The binder covered a mostly helical surface of the flagellar secretion chaperone FliS from an unclassified Oleiphilus, where leucine and isoleucine side chains lie among charged residues. All structures and binding outcomes described here came from computation, and none was measured.

Target sequence: MKALNQYAAVNTQTSVVDVDRHKLIQLLYDGALDRINTAKARIQAKDYEAKNKLISKTIDILAGLRSFIDDSQSSELAENLTQLYTYCENRLLEANMKNDIAILEEVASHIHTVRDGWVGIRNEVLEKDLV

Starting binder, a 94-residue minibinder: SKKIIKEIKKLIKKLKKIVKKAKKSKDEKERIKLQGKAWGIYYLLKEILAELPDDDEEVQELDDEVDDIISELPGEPDDPADALLALADVLDDD

The two are predicted to dock like this:
């Protein structure tokens, strides 16, 4: 009840329900992961132009996710996520410069972890709403 | 559920307004911005609709309507992430 009301209160002024905003963020995580996986393949194929575009877009996605969290107040979770996104953005810059697939895999593992936690929150919200 | 269908219909209404405004706009910067938002809503709608039973007649009608509305705009963006980021940017603009 109260957790659901807090989600509703946060979105009362945006015209988008918590479920829609949650889905958008999930799509951004999935978009970043897809681009990282494709960039790994482009490095292996020596298609560095495509790899540059994919890594640059991944950095844009993470920067967007980071800026979105900055509006969520100064909770410890928000600060930790901001630091993780900033770290991943810097690692992606290094991966791009070095064509380093291992760094791409490291960043992907961090994004996977956060995405799984984010999806878990959605399931909890839906169970409380739909029952 | 009916709650999800209601939210889809709200997003479709918003999509219609943005597409109509984009088609009327004579300012290239404004038009590109509106088109980005429209494609962002389109991708969000397609993902939400994909979670619903594909044999439901109302779901099929809403899916067709979304495709019809977006067909009024110039072609799909090169990278769908740009459209999603444009929508997230609007939500972040408090």
């Amino acid at each position: 009840m109260k957790a659901l009301n807090q989600y509703a209160a946060v979105n009362t002024q945006t015209s988008v329900v918590d479920v829609d905003r949650h889905k958008l963020i999930q799509l951004l995580y999935d978009g970043a992961l897809d681009r990282i996986n494709t960039a790994k393949a482009r490095i292996q194929a020596k298609d560095y132009e495509a790899k540059n575009k994919l890594i640059s877009k991944t950095i844009d996605i993470l920067a967007g996710l980071r800026s979105f969290i900055d509006d969520s107040q100064s909770s410890e979770l928000a600060e930790n996520l901001t630091q993780l996104y900033t770290y991943c953005e810097n690692r992606l810059l290094e991966a791009n410069m070095k064509n380093d697939i291992a760094i791409l895999e490291e960043v992907a593992s961090h994004i996977h972890t956060v995405r799984d936690g984010w999806v878990g929150i959605r399931n909890e919200v839906l169970e409380k709403d739909l029952v | 559920s009916k709650k999800i269908i209601k939210e889809i219909k709200k997003l479709i209404k918003k999509l219609k307004k943005i597409v109509k405004k984009a088609k009327k706009s004579k300012d290239e910067k404004e038009r590109i911005k509106l088109q980005g938002k429209a494609w962002g809503i389109y991708y969000l709608l397609k993902e939400i609709l994909a979670e619903l039973p594909d044999d439901d007649e109302e779901v099929q009608e809403l899916d067709d309507e979304v495709d019809d509305i977006i067909s009024e705009l110039p072609g799909e963006p090169d990278d769908p992430a740009d459209a999603l980021l444009a929508l997230a940017d609007v939500l972040d603009d408090d």

Initially, binder helix 2 lay against target Asp20, Lys23 and Leu27, while helix 4 covered target Leu24, Leu28 and Ile61. Binder Glu51, Asp79 and Asp82 added salt bridges. Each design introduced mutations into the baseline, meaning the best binder up to that point.

## Design 1: D82Y+L84W

With D82Y+L84W, the binder was predicted to bind far more loosely than the baseline. In helix 4, Asp82 had formed a salt bridge with target Lys57, and Leu84 had rested on target Leu24 and Leu27. No reliable pose emerged. Losing the charge pair or crowding the leucines with tryptophan could each have been responsible.

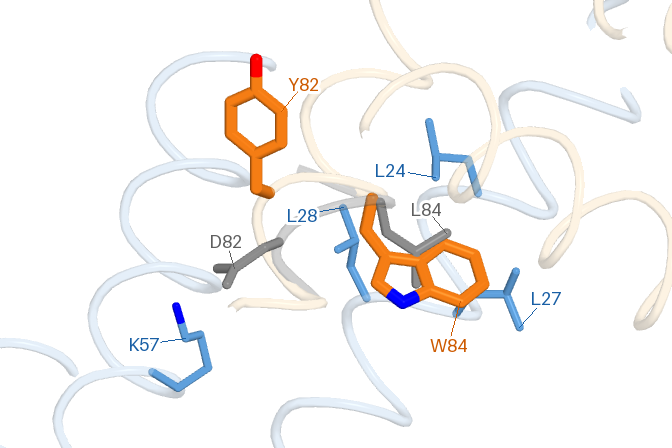
D82Y+L84W overlaid on the earlier pose near target Leu24, Leu27 and Lys57, with old side chains gray, new ones orange and target residues blue. These views use one predicted model apiece and draw its polar contacts as dashes; some don't hold up in repeat predictions, and the text doesn't count them.

## Design 2: K3I+E47D+A81D

Bearing K3I+E47D+A81D, the binder was expected to bind much less strongly. Lys3 in helix 1 had only grazed target Asp129, Glu47 in helix 2 had contacted target Leu27, and Ala81 in helix 4 had sat against target Lys57 and Ile61. A charge beside that isoleucine may have been costly, but the variant could not be placed with confidence and the effects were not separated.

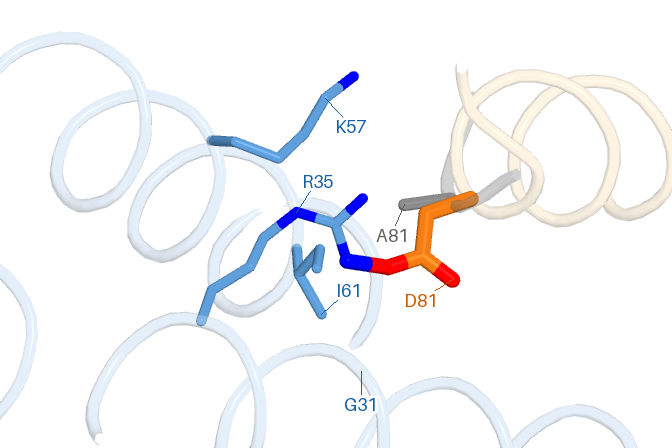
A81D with target Arg35, Lys57 and Ile61.

## Design 3: A88L

For A88L, predicted affinity improved over the baseline. Ala88 in helix 4 had scarcely reached target Leu24 and Phe68, whereas leucine packed against both and against target Leu28. The longer side chain probably occupied space that alanine had left empty. A88L was carried forward.

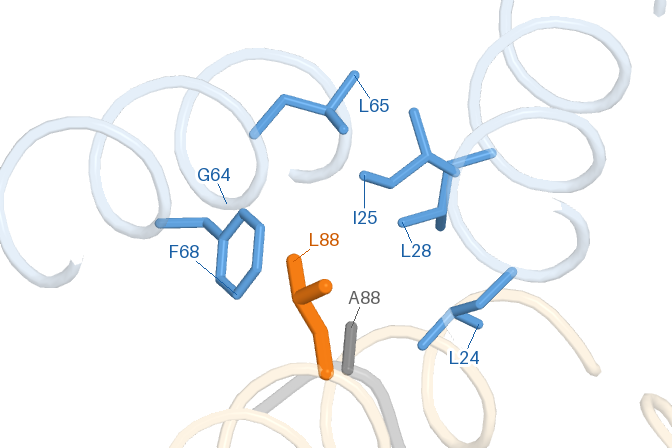
A88L with target Leu24, Leu28 and Phe68.

## Design 4: E47Q+E51R+L84I

Against the baseline, E47Q+E51R+L84I lost heavily on predicted affinity. Binder Glu47 had touched target Leu27, Glu51 had paired with target Lys23, and Leu84 had covered target Leu24 and Leu27. No dependable complex was obtained. Arginine facing a lysine was a plausible liability, although neutralizing position 47 or moving the side-chain branch at 84 may also have mattered.

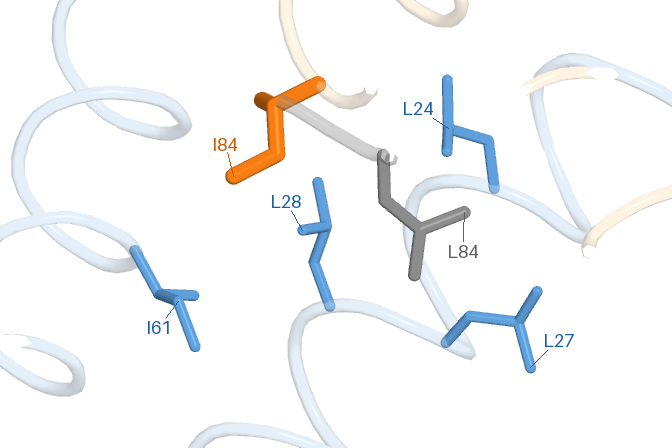
L84I superimposed on the earlier pose, with target Leu24, Leu27, Leu28 and Ile61.

## Design 5: L44E+L88F

With L44E+L88F, modelled binding deteriorated sharply. Leu44 in helix 2 had lain against target Asp20 and Lys23, and binder Leu88 against target Leu24, Leu28 and Phe68. The variant's placement was uncertain. Glutamate may have been repelled by Asp20, or the rigid phenylalanine ring may have fitted poorly.

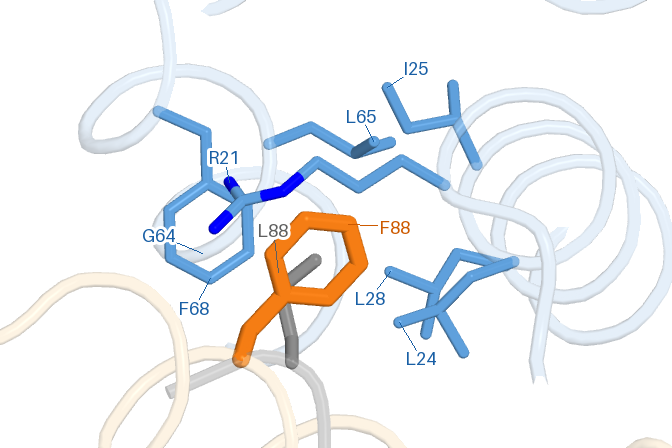
L88F with target Leu24, Leu28 and Phe68.

## Design 6: E47D+L88E

The E47D+L88E binder was predicted to hold the target more tightly. Asp47 kept the contact with target Leu27 and added packing and a salt bridge with target Lys23. Glu88 retained target Phe68 but gave up Leu24 and Leu28. Elsewhere, binder Leu91 reached target Asp20, and binder Asp92 no longer lay near the like charge of target Asp71.

The electrostatic gains may have outweighed the lost hydrophobic packing, though neither mutation was tested alone. Both entered the baseline.

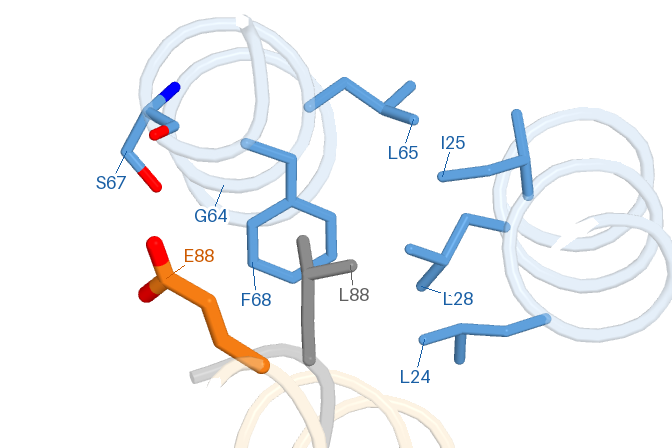
L88E with target Leu24, Leu28 and Phe68.

## Design 7: K3I+I48L+E76P

Carrying K3I+I48L+E76P, the binder was computed to bind more strongly. Ile3 gave up the salt bridge that lysine made with target Asp129 in this baseline, but still touched that residue and reached target Leu126. Leu48 in helix 2 kept target Lys23 and added Val19. Binder loop position 76 made no lasting contact as either glutamate or proline.

Wider nonpolar coverage was a likely explanation, and proline may have stiffened the loop. Their shares were unresolved, and all three mutations were kept.

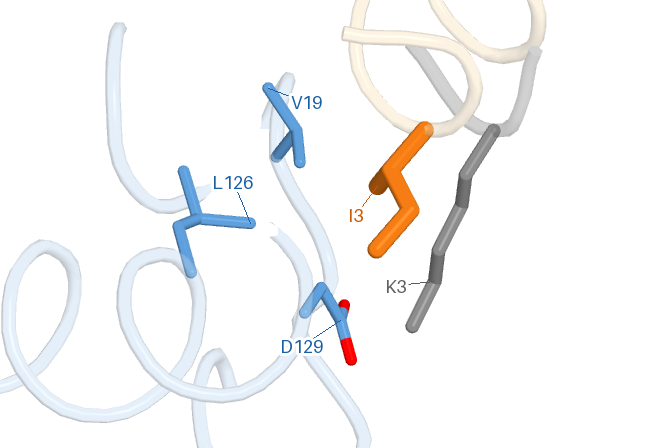
K3I with target Val19, Leu126 and Asp129.

## Design 8: L11V

For L11V, predicted affinity fell below the baseline. Leucine and valine at this helix 1 position both touched target Asp20, so the contacts did not explain the loss. Valine's smaller size and lower helix propensity were possible causes.

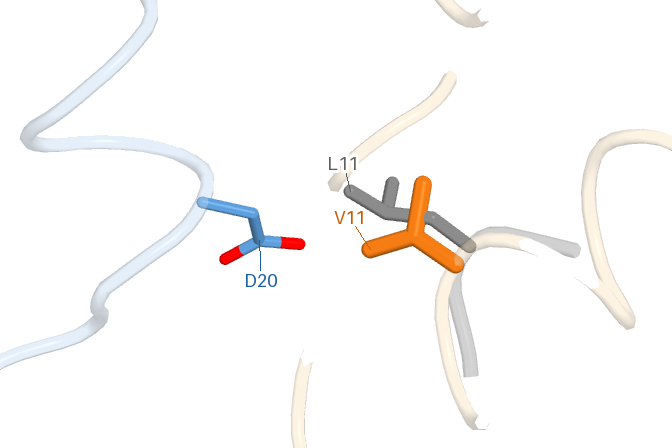
L11V beside target Asp20.

## Design 9: E88Y

Relative to the baseline, E88Y lost on computed affinity. Glu88 had touched only target Phe68. Tyrosine spread across target Arg21, Leu24, Ile25 and Phe68 and hydrogen-bonded to the Phe68 backbone. Binder Leu44 gained target Asp20, and binder Glu7 moved away from the like charge of target Asp18, but binder Leu84 lost target Leu28. The ring may have disturbed the seating of helix 4, so that added contacts brought no net benefit.

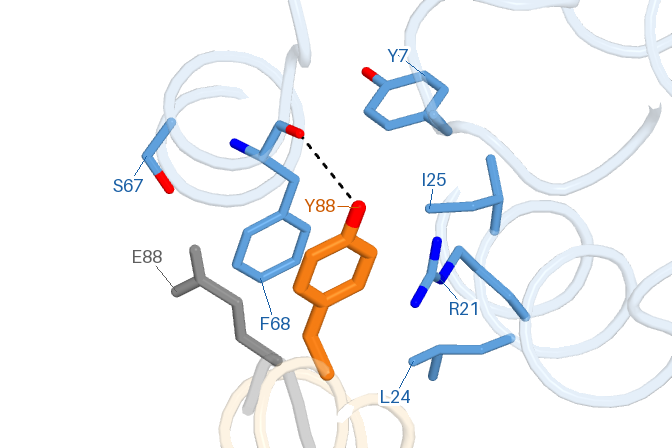
E88Y with target Arg21, Leu24, Ile25 and Phe68.

## Design 10: D54P+A81D+L87V

Predicted binding worsened greatly with D54P+A81D+L87V, and no trustworthy pose was found. Binder Asp54 had been in a loop without stable target contact. In helix 4, Ala81 had met target Lys57 and Ile61, and Leu87 had met target Leu24. Adding charge at 81 and shortening 87 could both have weakened this packing, while proline could have altered the loop.

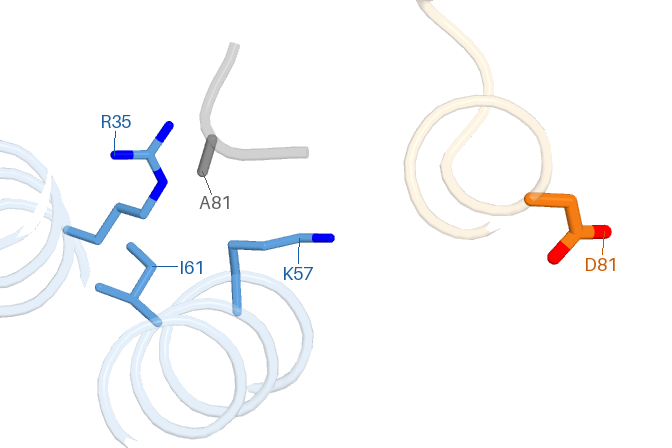
A81D placed on the earlier pose, with target Arg35, Lys57 and Ile61.

## Design 11: D64A+A81D+L91F

With D64A+A81D+L91F, the binder was expected to bind more loosely. Position 64 in helix 3 stayed out of steady contact. Asp81 kept target Ile61 but exchanged Lys57 for packing and a salt bridge with Arg35, while binder Asp79 gained a salt bridge to Lys57. In helix 4, Phe91 kept target Asp20 and Arg21 and formed a backbone hydrogen bond with the latter, but lost Leu24.

Binder Asp92 also lost its salt bridge to target Arg21. The new polar interactions apparently did not compensate for these losses.

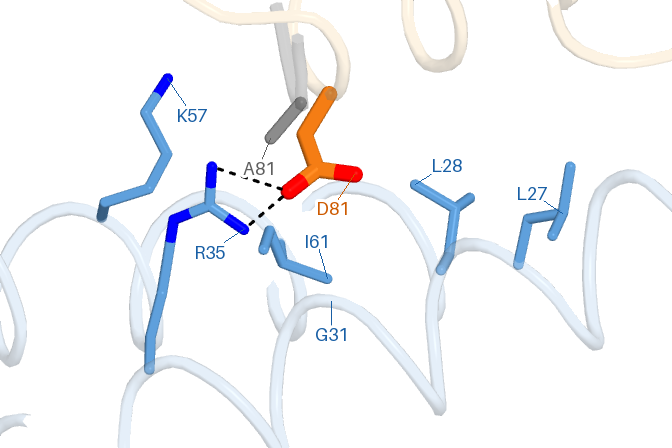
A81D with target Arg35, Lys57 and Ile61.

## Design 12: L44D

Bearing L44D, the binder was predicted to bind far less strongly and had no well-defined pose. Leu44 had packed against target Lys23 and Leu24. Aspartate removed that nonpolar surface and put a negative charge near target Asp20. Together with the earlier design containing L44E, this suggested that the site was unsuited to acidic side chains.

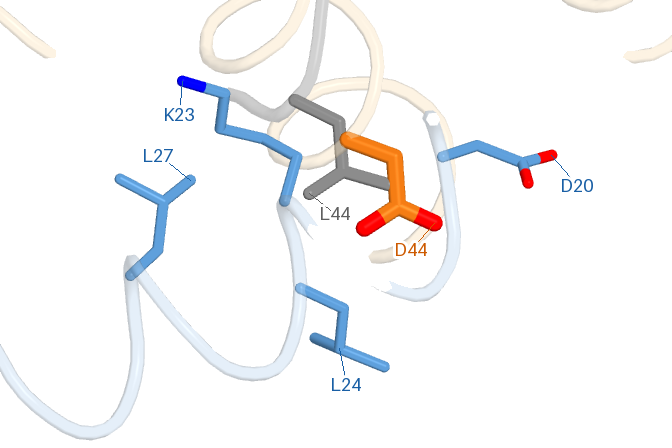
L44D overlaid on the earlier pose, with target Asp20, Lys23, Leu24 and Leu27.

## Design 13: E7Q+D47E+A81D

For E7Q+D47E+A81D, modelled affinity dropped steeply. Glu7 in helix 1 had touched target Val19 while lying near the like charges of Asp18 and Asp20. Binder Asp47 had paired with target Lys23, and Ala81 had contacted target Lys57 and Ile61. No credible pose remained to show what changed. Any relief of repulsion by glutamine may have been outweighed by the other two mutations.

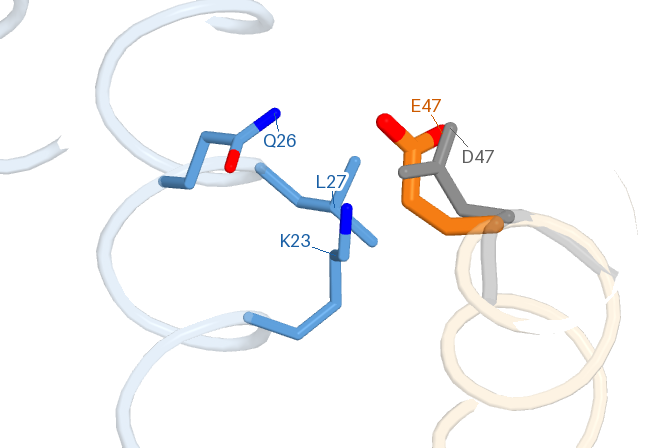
D47E superimposed on the earlier pose, with target Lys23, Gln26 and Leu27.

## Design 14: A83H+E88L

Against the baseline, A83H+E88L lost by a wide margin on predicted affinity, and its pose was unreliable. Ala83 in helix 4 had made no persistent target contact, and Glu88 had touched target Phe68. Since leucine at 88 had been accommodated earlier, histidine may have disturbed the binder's own packing, but the contacts offered no explanation.

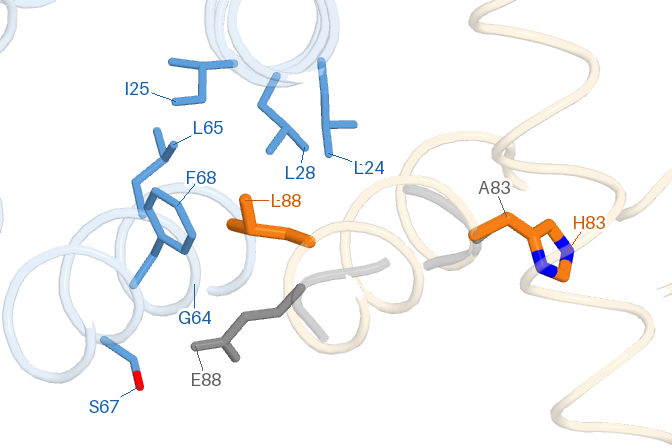
A83H+E88L with target Leu24, Leu28 and Phe68.

## Design 15: E88L+D92A

With E88L+D92A, computed binding declined. Leu88 extended from target Phe68 to Leu24, Leu28 and Gly64. In the binder's terminal loop, Ala92 touched target Phe68 in place of the salt bridge that aspartate had made with target Arg21. Contact with target Asp20 was gained by binder Leu44 and lost by Leu91. The extra nonpolar packing seemed insufficient to replace the charged residues.

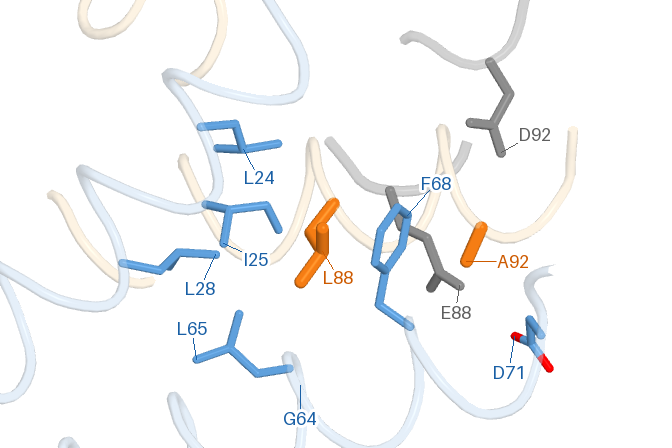
E88L+D92A with target Leu24, Leu28, Gly64 and Phe68.

## Design 16: E51H

The E51H binder was predicted to grip the target more loosely. Glu51 in helix 2 had formed salt bridges with target Lys23 and Arg122, whereas histidine only brushed Lys23. Being largely uncharged, it probably could not satisfy this basic pair.

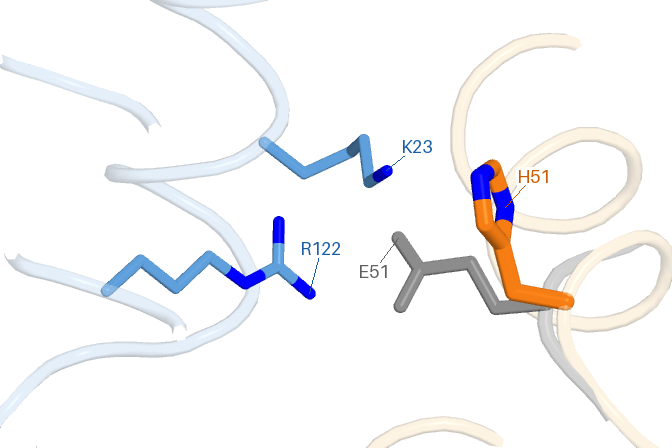
E51H with target Lys23 and Arg122.

## Design 17: I3K+L44Y+E88L

Carrying I3K+L44Y+E88L, the binder was computed to bind much less strongly, in a shifted pose. Lys3 lost isoleucine's contacts with target Leu126 and Asp129. Tyr44 kept target Lys23 and Leu24, added Val19 and hydrogen-bonded to the Asp20 backbone. Leu88 touched target Leu24 as well as Phe68.

Binder Glu7 left target Asp18, Val19 and Asp20, and binder Leu87 reached Val19. Binder Asp82 packed against target Lys57 but approached the like charge of Asp60. The bulky tyrosine and the loss of Ile3 may together have pulled helix 1 from the target.

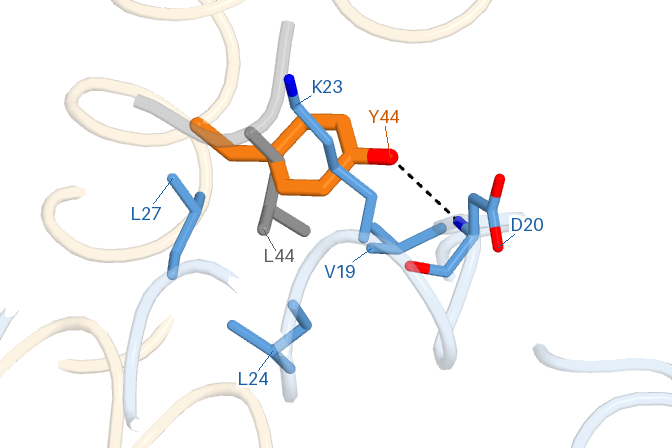
L44Y with target Val19, Asp20, Lys23 and Leu24.

## Design 18: E51L

For E51L, predicted affinity was greatly diminished, and the binder could not be positioned reliably. Leucine could not replace the salt bridges from Glu51 to target Lys23 and Arg122. As with histidine, and with arginine in an earlier combination, the result pointed to a need for negative charge here.

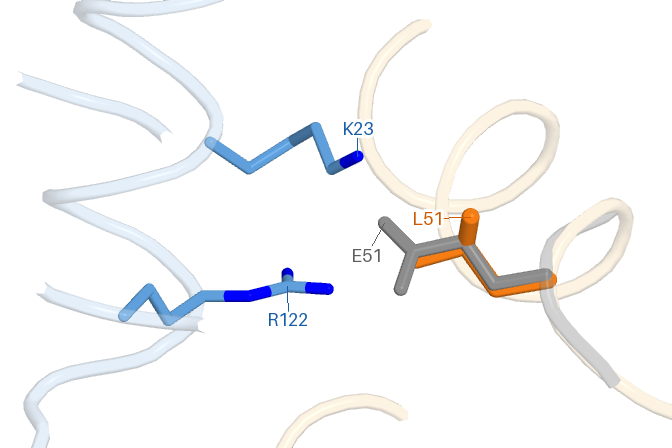
E51L placed on the earlier pose, with target Lys23 and Arg122.

## Design 19: G75E+E88L+L91F

Compared with the baseline, G75E+E88L+L91F lost on modelled affinity. Binder loop position 75 remained without steady target contact. Leu88 again added target Leu24, Leu28 and Gly64 to Phe68. Phe91 preserved leucine's contacts with target Asp20, Arg21 and Leu24 and added a backbone hydrogen bond to Arg21, while binder Leu44 gained Asp20.

The salt bridge from binder Asp92 to target Arg21 disappeared, as in the other design containing L91F. That loss may have contributed, although no mutation was isolated.

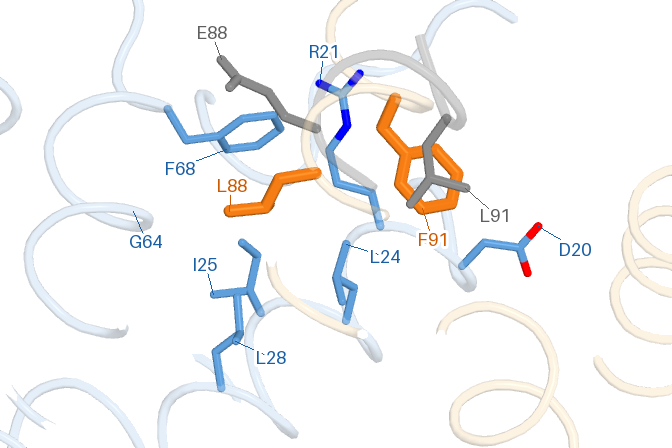
E88L+L91F with target Asp20, Arg21, Leu24, Leu28 and Phe68.

## Overall result

The best binder was design 7, which differed from the start by K3I+E47D+I48L+E76P+A88E. It was predicted to bind far better than the starting binder, with a confidently modelled interface.

Final binder: SKIIIKEIKKLIKKLKKIVKKAKKSKDEKERIKLQGKAWGIYYLLKDLLAELPDDDEEVQELDDEVDDIISELPGPPDDPADALLALEDVLDDD

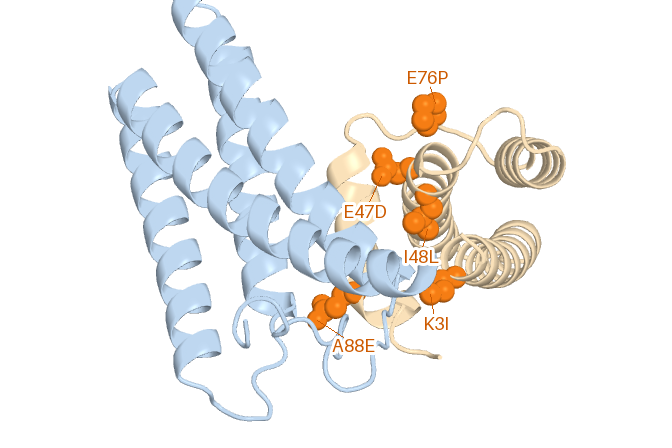
The final complex, with the target pale blue, the binder pale orange and side chains that differ from the start as orange spheres.

## What the target favored

The predictions favored aliphatic side chains over the target's hydrophobic center. Binder Leu44, Leu84, Leu87 and Leu91 converged on target Leu24, with Ala81 and Leu85 covering Ile61 and its surroundings. Binder Ile3 and Leu48 extended this coverage to target Leu126 and Val19, and leucine was preferred to valine at binder position 11.

Around that center, the predictions favored acidic residues facing the target's basic ones. The clearest case was binder Glu51 with Lys23 and Arg122. Binder Asp47 also paired with Lys23, Asp79 with Arg35, Asp82 with Lys57, and Asp92 with Arg21.

Binder position 88, beside target Phe68, appeared to suit a medium-length, flexible side chain. Leucine outperformed alanine and glutamate outperformed tyrosine. Designs with glutamate were also favored over those with leucine, though other mutations always accompanied that exchange.

The predictions argued most directly against an acid at binder position 44, loss of the acid at 51 and an aromatic ring at 88. Aspartate at 81 and aromatics at 44, 84 or 91 appeared only in combinations, all of them unfavorable. Added contacts tended not to help when existing packing or salt bridges were lost with them.